# Designing a minibinder against a bacterial ACT domain-containing protein

The target was a bacterial ACT domain-containing protein: MPTTTQLVITEQSKPGVLARVATVLGAAGVNIKAFSAAEGMSTAKIRKGTLRFVVADLECARVALKAAKIPFREEPALLLSLDNKPGALSEVAQHLKEAKINITSGYYTPSRQGGKAVVILTVSNTKKAMDILQEESLDVF

The starting minibinder was: DSLLARIIEKAYSLARSALAAGKPRTATLKDYTFEARVDGNEADVVVTRNGEVVMRMLVYFDKGRLKISALIENEND

Predicted complex (target, then binder):
């Protein structure tokens, strides 16, 4: 099944939240596979932002974050393996657009296997997106 | 603190330095090598250890906000 669960942490008011979360998860032996962060507004010394983490051991991560009193939520995401060719991501985006599925967030990096890239997408309808992408014979992770 | 947290912070700092300067930057931490490259409003940091990529980080501006995206490579955990 080419879905994964992201851990989502928002409304952080202190610098270094990314490093703190990584420290908490690392101390618990949780391997982080991927993450994304957006820098929030820096006006008035309060930073708001959203951190997303994909981890190998979700239950262990839940326990660790709860013990550290770090509020979090979970959301499903698509984990795609795409050809690292021009237009590959645009093709996926076009299929989702035609089905009226919004991409609400996503991040991308080339994998160690040449010619492929790993993309993590948050979409408005994960189940429908999964069905469509599998029907189009796109590689899903 | 944790080594991973230090690697993340160093990669992020290097990416910001590269973006500000508009040119490549390198750094080291223990046996990790950091290479930052810039393409427009984006910086790409590749972190290696013993010739193996352990993390790739992308730092970019989007609508005036700085965003971070990273994949931690764990071929054999």
């Amino acid at each position: 099944m080419p879905t994964t669960t992201q851990l989502v942490i928002t409304e952080q008011s202190k610098p270094g939240v990314l490093a703190r979360v990584a420290t908490v998860l690392g101390a618990a032996g949780v391997n982080i596979k991927a993450f994304s962060a957006a820098e929030g507004m820096s006006t008035a010394k309060i930073r708001k932002g959203t951190l997303r983490f994909v981890v190998a051991d979700l239950e262990c991560a839940r326990v660790a974050l709860k013990a550290a009193k770090i509020p979090f939520r979970e959301e499903p995401a698509l984990l795609l393996s795409l050809d690292n060719k021009p237009g590959a991501l645009s093709e996926v985006a076009q299929h989702l657009k035609e089905a009226k599925i919004n991409i609400t967030s996503g991040y991308y990096t080339p994998s160690r296997q040449g010619g492929k890239a790993v993309v993590i997408l948050t979409v408005s309808n994960t189940k429908k997106a999964m069905d469509i992408l599998q029907e189009e014979s796109l590689d899903v992770f | 603190d944790s080594l991973l947290a230090r690697i993340i912070e160093k990669a992020y700092s290097l990416a910001r330095s590269a973006l500000a300067a508009g040119k490549p930057r390198t750094a080291t931490l223990k046996d990790y090598t950091f290479e930052a490259r810039v393409d427009g409003n984006e910086a790409d940091v590749v972190v290696t250890r013993n010739g193996e990529v352990v993390m790739r980080m992308l730092v970019y501006f989007d609508k005036g906000r700085l965003k971070i995206s990273a994949l931690i490579e764990n071929e054999n955990d």

All structures and effects on binding described here were computed, and none has been tested by experiment.

## R56W, S69V and A70W

The first variant combined R56W, S69V and A70W, and was predicted to be strongly deleterious. Binder R56 had rested against target P110, and S69 against target Y107. A70, in the binder's fifth strand, had touched target F35 and paired with its backbone. The variant could not be placed reliably on the target. Tryptophan may have crowded the paired strands, but no replacement was tested alone.

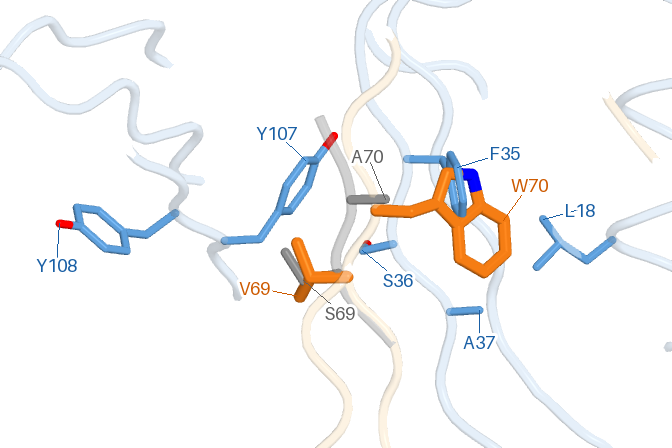
A70W and S69V overlaid on the earlier pose near target F35, S36 and Y107, with old side chains gray, new ones orange and target residues blue. Throughout, dashed lines are the polar contacts of just the one model drawn; the description keeps to bonds found in a majority of the models.

## E75R

The predicted effect of E75R was neutral. Neither side chain at this binder loop position kept steady contact with the target, which probably explains why reversing the charge mattered so little.

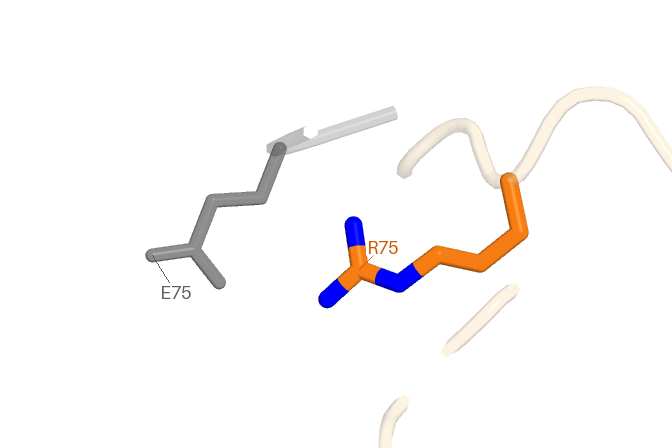
E75R, with the old binder overlaid on the new pose and no target residue close enough to draw.

## K67I

K67I was also predicted to be neutral. In the binder's fifth strand, isoleucine lay against target A38 just as lysine had, suggesting that this small nonpolar neighbor had no need of a charge.

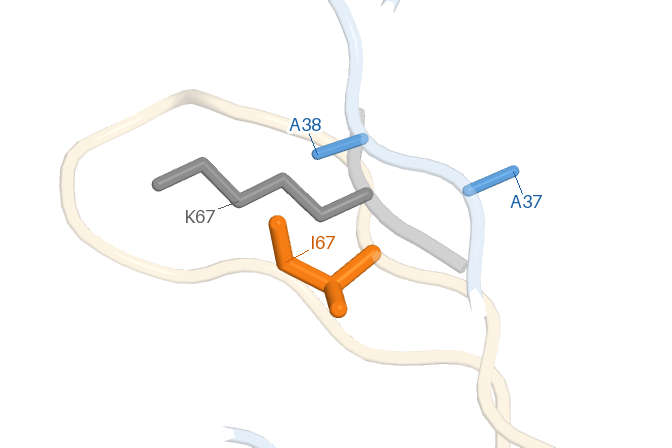
K67I beside target A37 and A38.

## S69D, A70Q and L71D

Together, S69D, A70Q and L71D had a large negative predicted effect. The original binder residues had met target Y107, F35, and T109 with V118, respectively. No dependable model of the complex emerged. Burying charged and polar groups costs them their surrounding water, a plausible problem here, although the individual effects were unresolved.

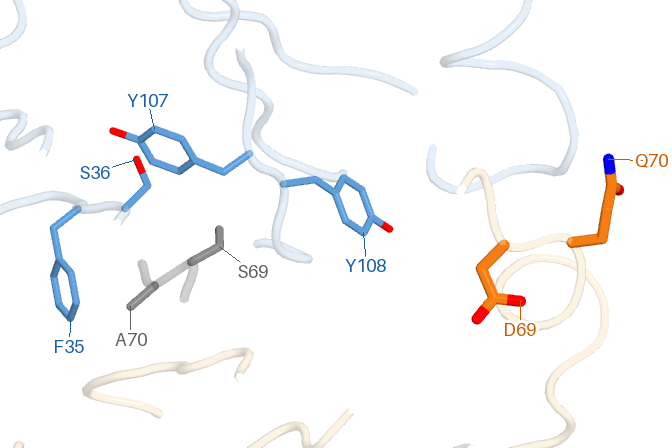
S69D and A70Q overlaid on the earlier pose near target F35, S36, Y107 and Y108.

## A70V, I72V and E73Q

The variant carrying A70V, I72V and E73Q was predicted to be deleterious. Binder V70 kept alanine's contacts with target F35. V72 retained the backbone bond to target K33 and touched I32 and K33, but no longer reached F35. Q73 lost the contact that glutamate had made with target R112. Either loss might have contributed.

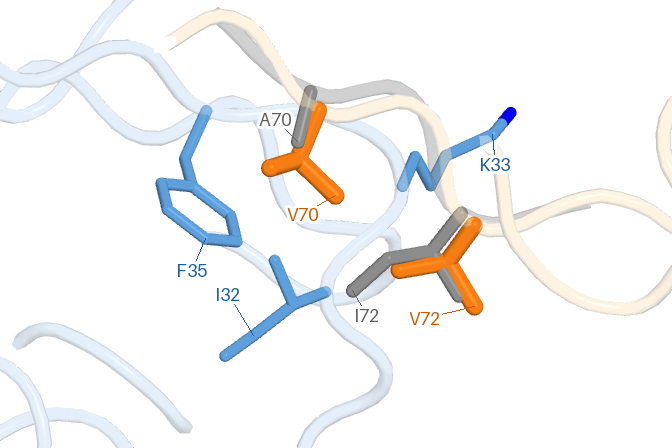
A70V and I72V beside target I32, K33 and F35.

## I72V

On its own, I72V was predicted to be beneficial, and this variant became the current lead. Valine preserved isoleucine's contacts with target I32 and F35 and its backbone bond to K33, while also settling against K33. The shorter, still strand-friendly side chain may have fitted more snugly. The preceding setback therefore seemed to come from A70V, E73Q or the combination.

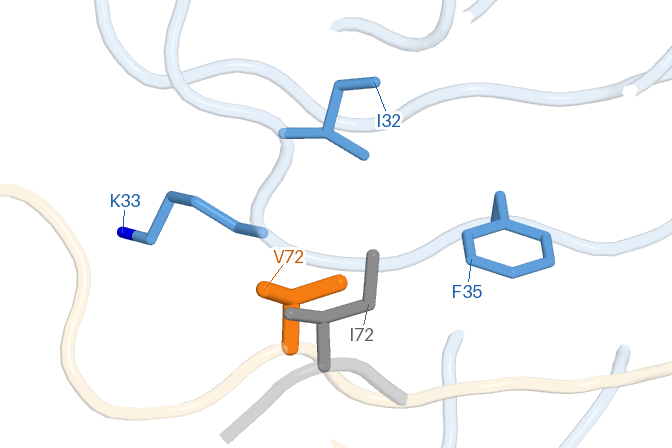
I72V beside target I32, K33 and F35.

## E75N

E75N left predicted binding essentially unchanged. In the current lead, binder E75 only grazed target N31 and I32, so little was lost when asparagine made no lasting contact.

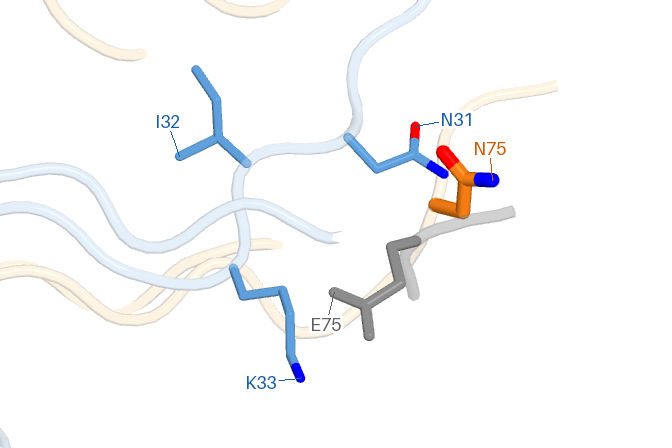
E75N near target N31, I32 and K33.

## I7T, G22N and E42K

The combination of I7T, G22N and E42K was predicted to be neutral. Binder positions 7 and 22 stayed off the interface, while position 42, in the third strand, lost a faint contact with target Y108. Elsewhere, binder S69 gained a hydrogen bond to target T109 and L71 reached target S111, without evident benefit.

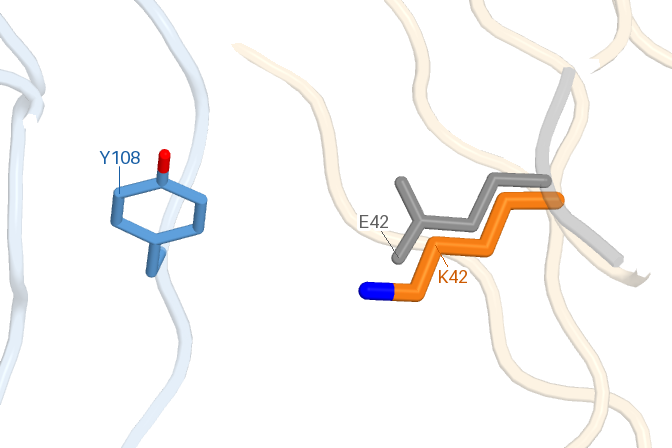
E42K near target Y108.

## I8L, E42Y and R65L

For I8L, E42Y and R65L, the predicted effect was strongly negative. Binder I8 had extended from the first helix to target L18 and F35, E42 had brushed target Y108, and R65 had lain against target G40 and R47. The variant's placement was uncertain. Leucine's different branching might have disturbed the hydrophobic fit at position 8, but the other replacements could also have been responsible.

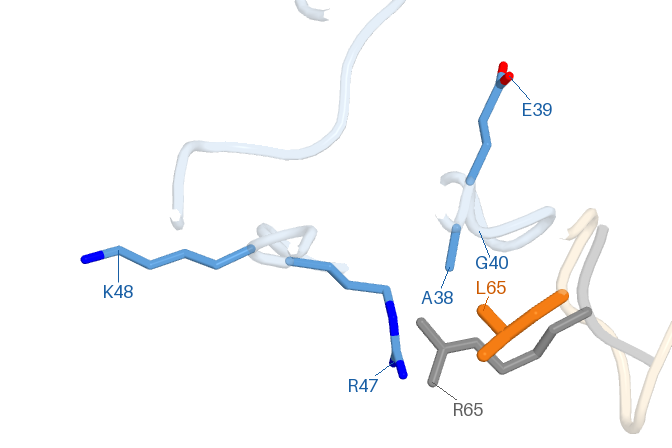
R65L near target A38, E39, G40, R47 and K48.

## E9L, I68L and L71V

E9L, I68L and L71V were together predicted to be neutral. Binder L9 still touched target A19, and V71 still met target T109 and V118. L68 kept its contacts with target L18 and A37, including the backbone bond, and added F35 and S36. Binder Y12 also gained a hydrogen bond to target E39. These sites apparently tolerated alternative nonpolar shapes, but the extra contacts brought no clear advantage.

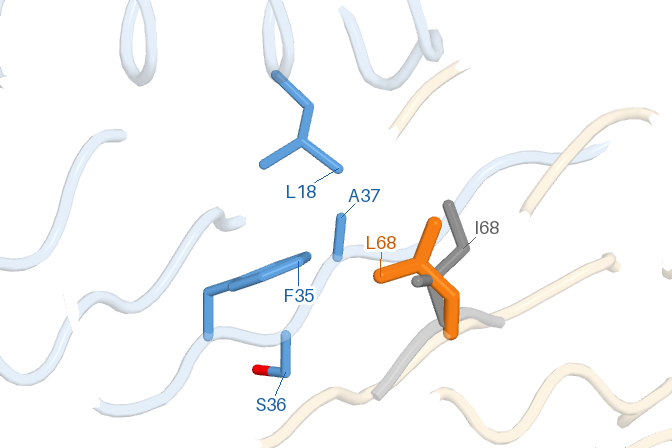
I68L beside target L18, F35, S36 and A37.

## E42K

Alone, E42K had a neutral predicted effect. Lysine gave up glutamate's glancing contact with target Y108, which apparently had contributed little.

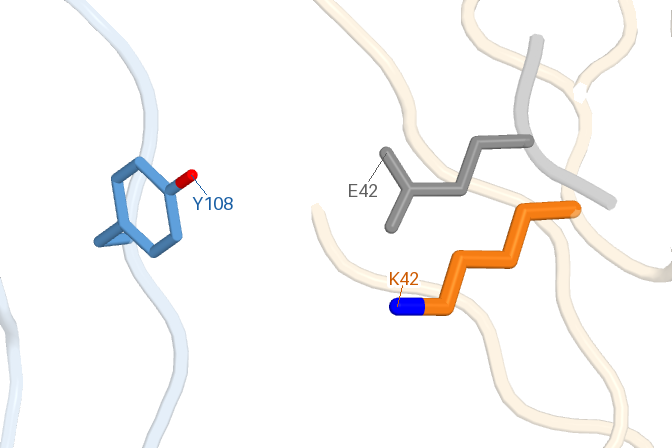
E42K near target Y108.

## Y12K, K67Q and E75N

The predicted effect of Y12K, K67Q and E75N was positive, and all three were carried into the current lead. In the binder's first helix, Y12 had only skimmed target E39, whereas K12 formed a salt bridge with it. Q67 loosened the contact with target A38, and N75 stayed clear of the target.

Elsewhere, binder F61 met target M41 and K63 made a backbone hydrogen bond to target R47. Less favorably, binder I68 lost its packing against target A37, and E9 approached the like-charged target E39. The salt bridge was an attractive explanation for the gain, especially as E75N alone had been neutral, but Y12K was never isolated.

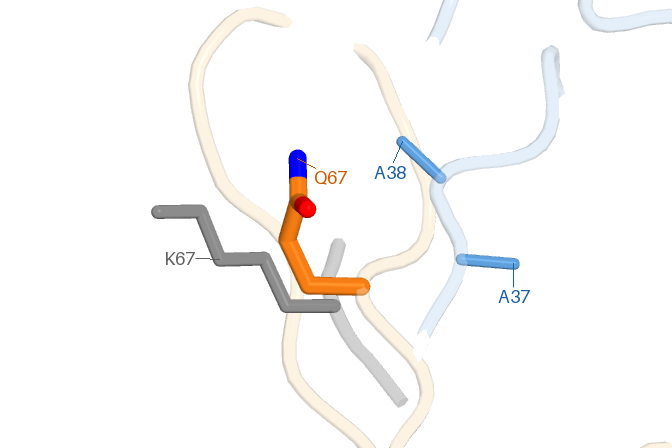
K67Q beside target A37 and A38.

## E9M, A70E and V72L

E9M, A70E and V72L were predicted to be severely deleterious as a set. Binder E9 had touched target A19, while A70 and V72 had paired with the target backbone at F35 and K33. No trustworthy pose remained. Every variant that enlarged A70 had fared worse, suggesting limited room there, though each carried other replacements too.

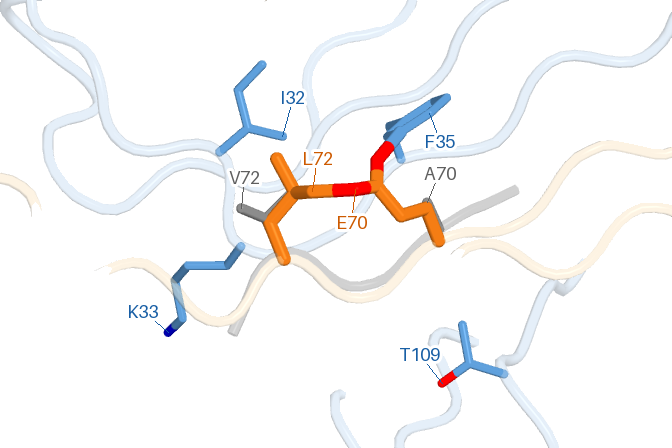
A70E and V72L near target I32, K33, F35 and T109.

## Y32R

Y32R made no appreciable difference to predicted binding. This position in the binder's second strand had no persistent target contact with either side chain.

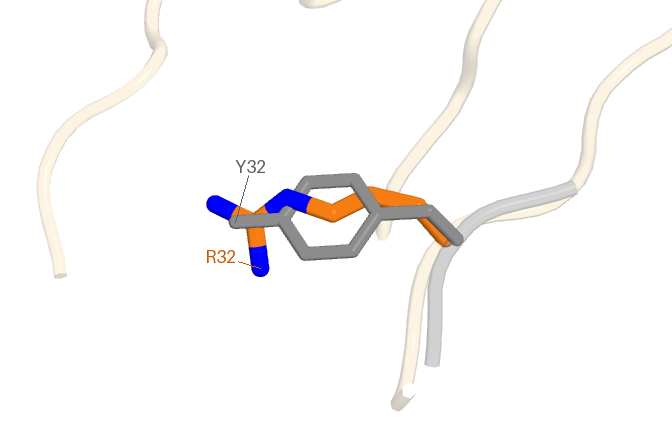
Y32R, with no target residue close enough to draw.

## A5S, R56K and R65I

The net predicted effect of A5S, R56K and R65I was neutral. Binder position 5 traded target A19 for A22 and added a hydrogen bond to its existing neighbor T23. K56 no longer sat close to the like-charged target R112. I65 touched target A38 and I46, shedding arginine's proximity to target R47 but also its contact with E39 and its hydrogen bond to the K48 backbone.

Binder K63 lost its bond to target R47, S69 left target S36, and I68 exchanged target L18 for A37. Reduced repulsion may have been offset by these losses.

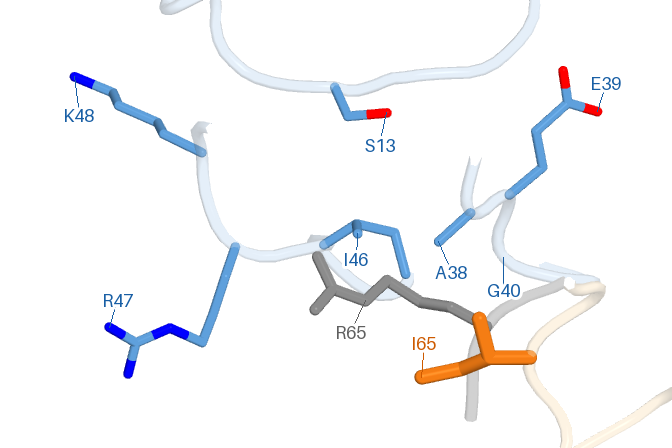
R65I near target A38, E39, I46, R47 and K48.

## I68V

I68V was predicted to be neutral. Valine lost the contact with target E39 but kept L18 and the backbone bond to A37, perhaps the more important interactions. Binder D44 also came to touch target P110.

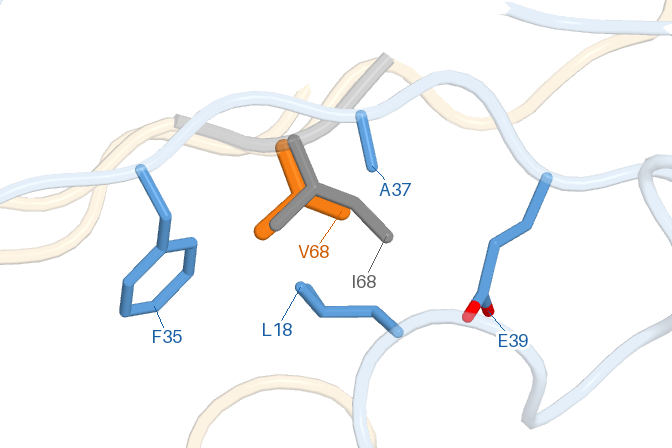
I68V beside target L18, F35, A37 and E39.

## E73D

With E73D, predicted binding stayed about the same. Binder E73 no longer engaged the target in the current lead, and the shorter aspartate did not either.

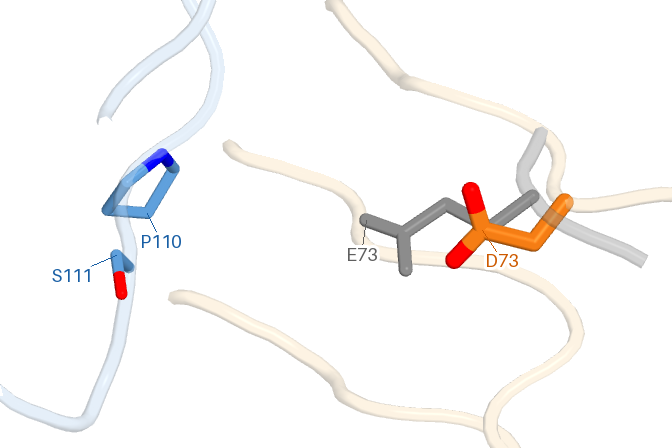
E73D near target P110 and S111.

## E42K

Applied to the current lead, E42K was predicted to be neutral. Lysine now formed a hydrogen bond to target Y108, which glutamate had only brushed. The contacts did not explain why this brought no gain.

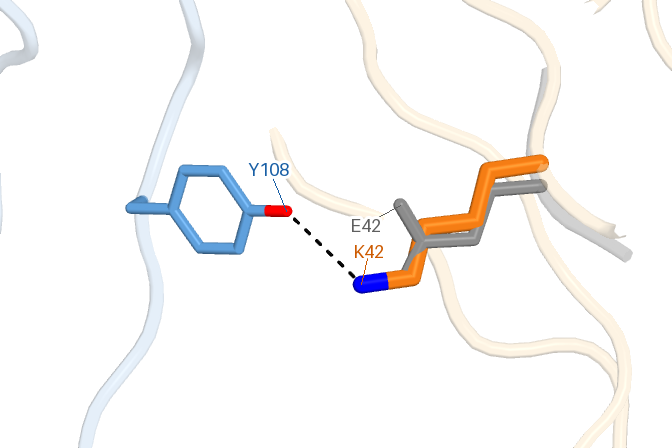
E42K near target Y108.

## The final design and what the target wants

The best design carried Y12K, K67Q, I72V and E75N. It had a confidently modeled interface and was predicted to bind far better than the starting design.

Its sequence was: DSLLARIIEKAKSLARSALAAGKPRTATLKDYTFEARVDGNEADVVVTRNGEVVMRMLVYFDKGRLQISALVENNND

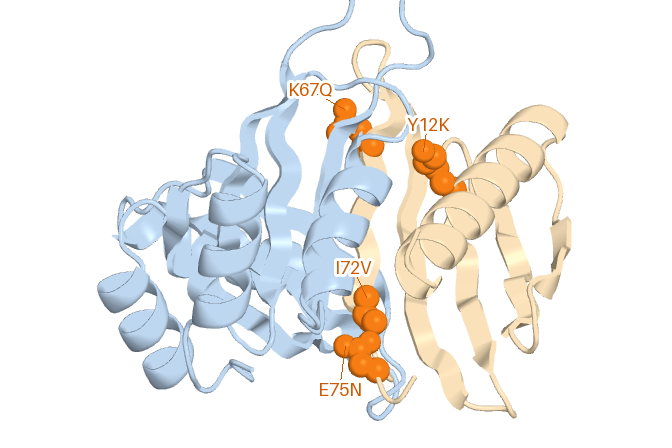
The final complex, with the target pale blue, the binder pale orange and side chains that differ from the start as orange spheres.

The predictions favored a binder strand running along the target's strand, with binder L66, I68, A70 and V72 making backbone bonds to target E39, A37, F35 and K33. Position 70 did best as alanine, position 72 preferred valine to isoleucine, and position 68 accepted isoleucine, leucine or valine. On the strand's other face, small S69 met target Y107, and leucine or valine at 71 covered target V118.

Nonpolar side chains surrounded this pairing: binder I8, M55 and M57 against target F35, I8 also against L18, L4 against I32, and A5 against A19 and T23. At the edge, the favored design placed lysine at binder position 12 opposite target E39. Binder positions 32, 42, 67 and 75 were comparatively forgiving.

The predictions argued against combinations that enlarged A70 or put acidic side chains at binder positions 69 to 71, and for caution at I8, although none of those replacements was isolated. An extra contact or hydrogen bond was not in itself enough to improve predicted binding.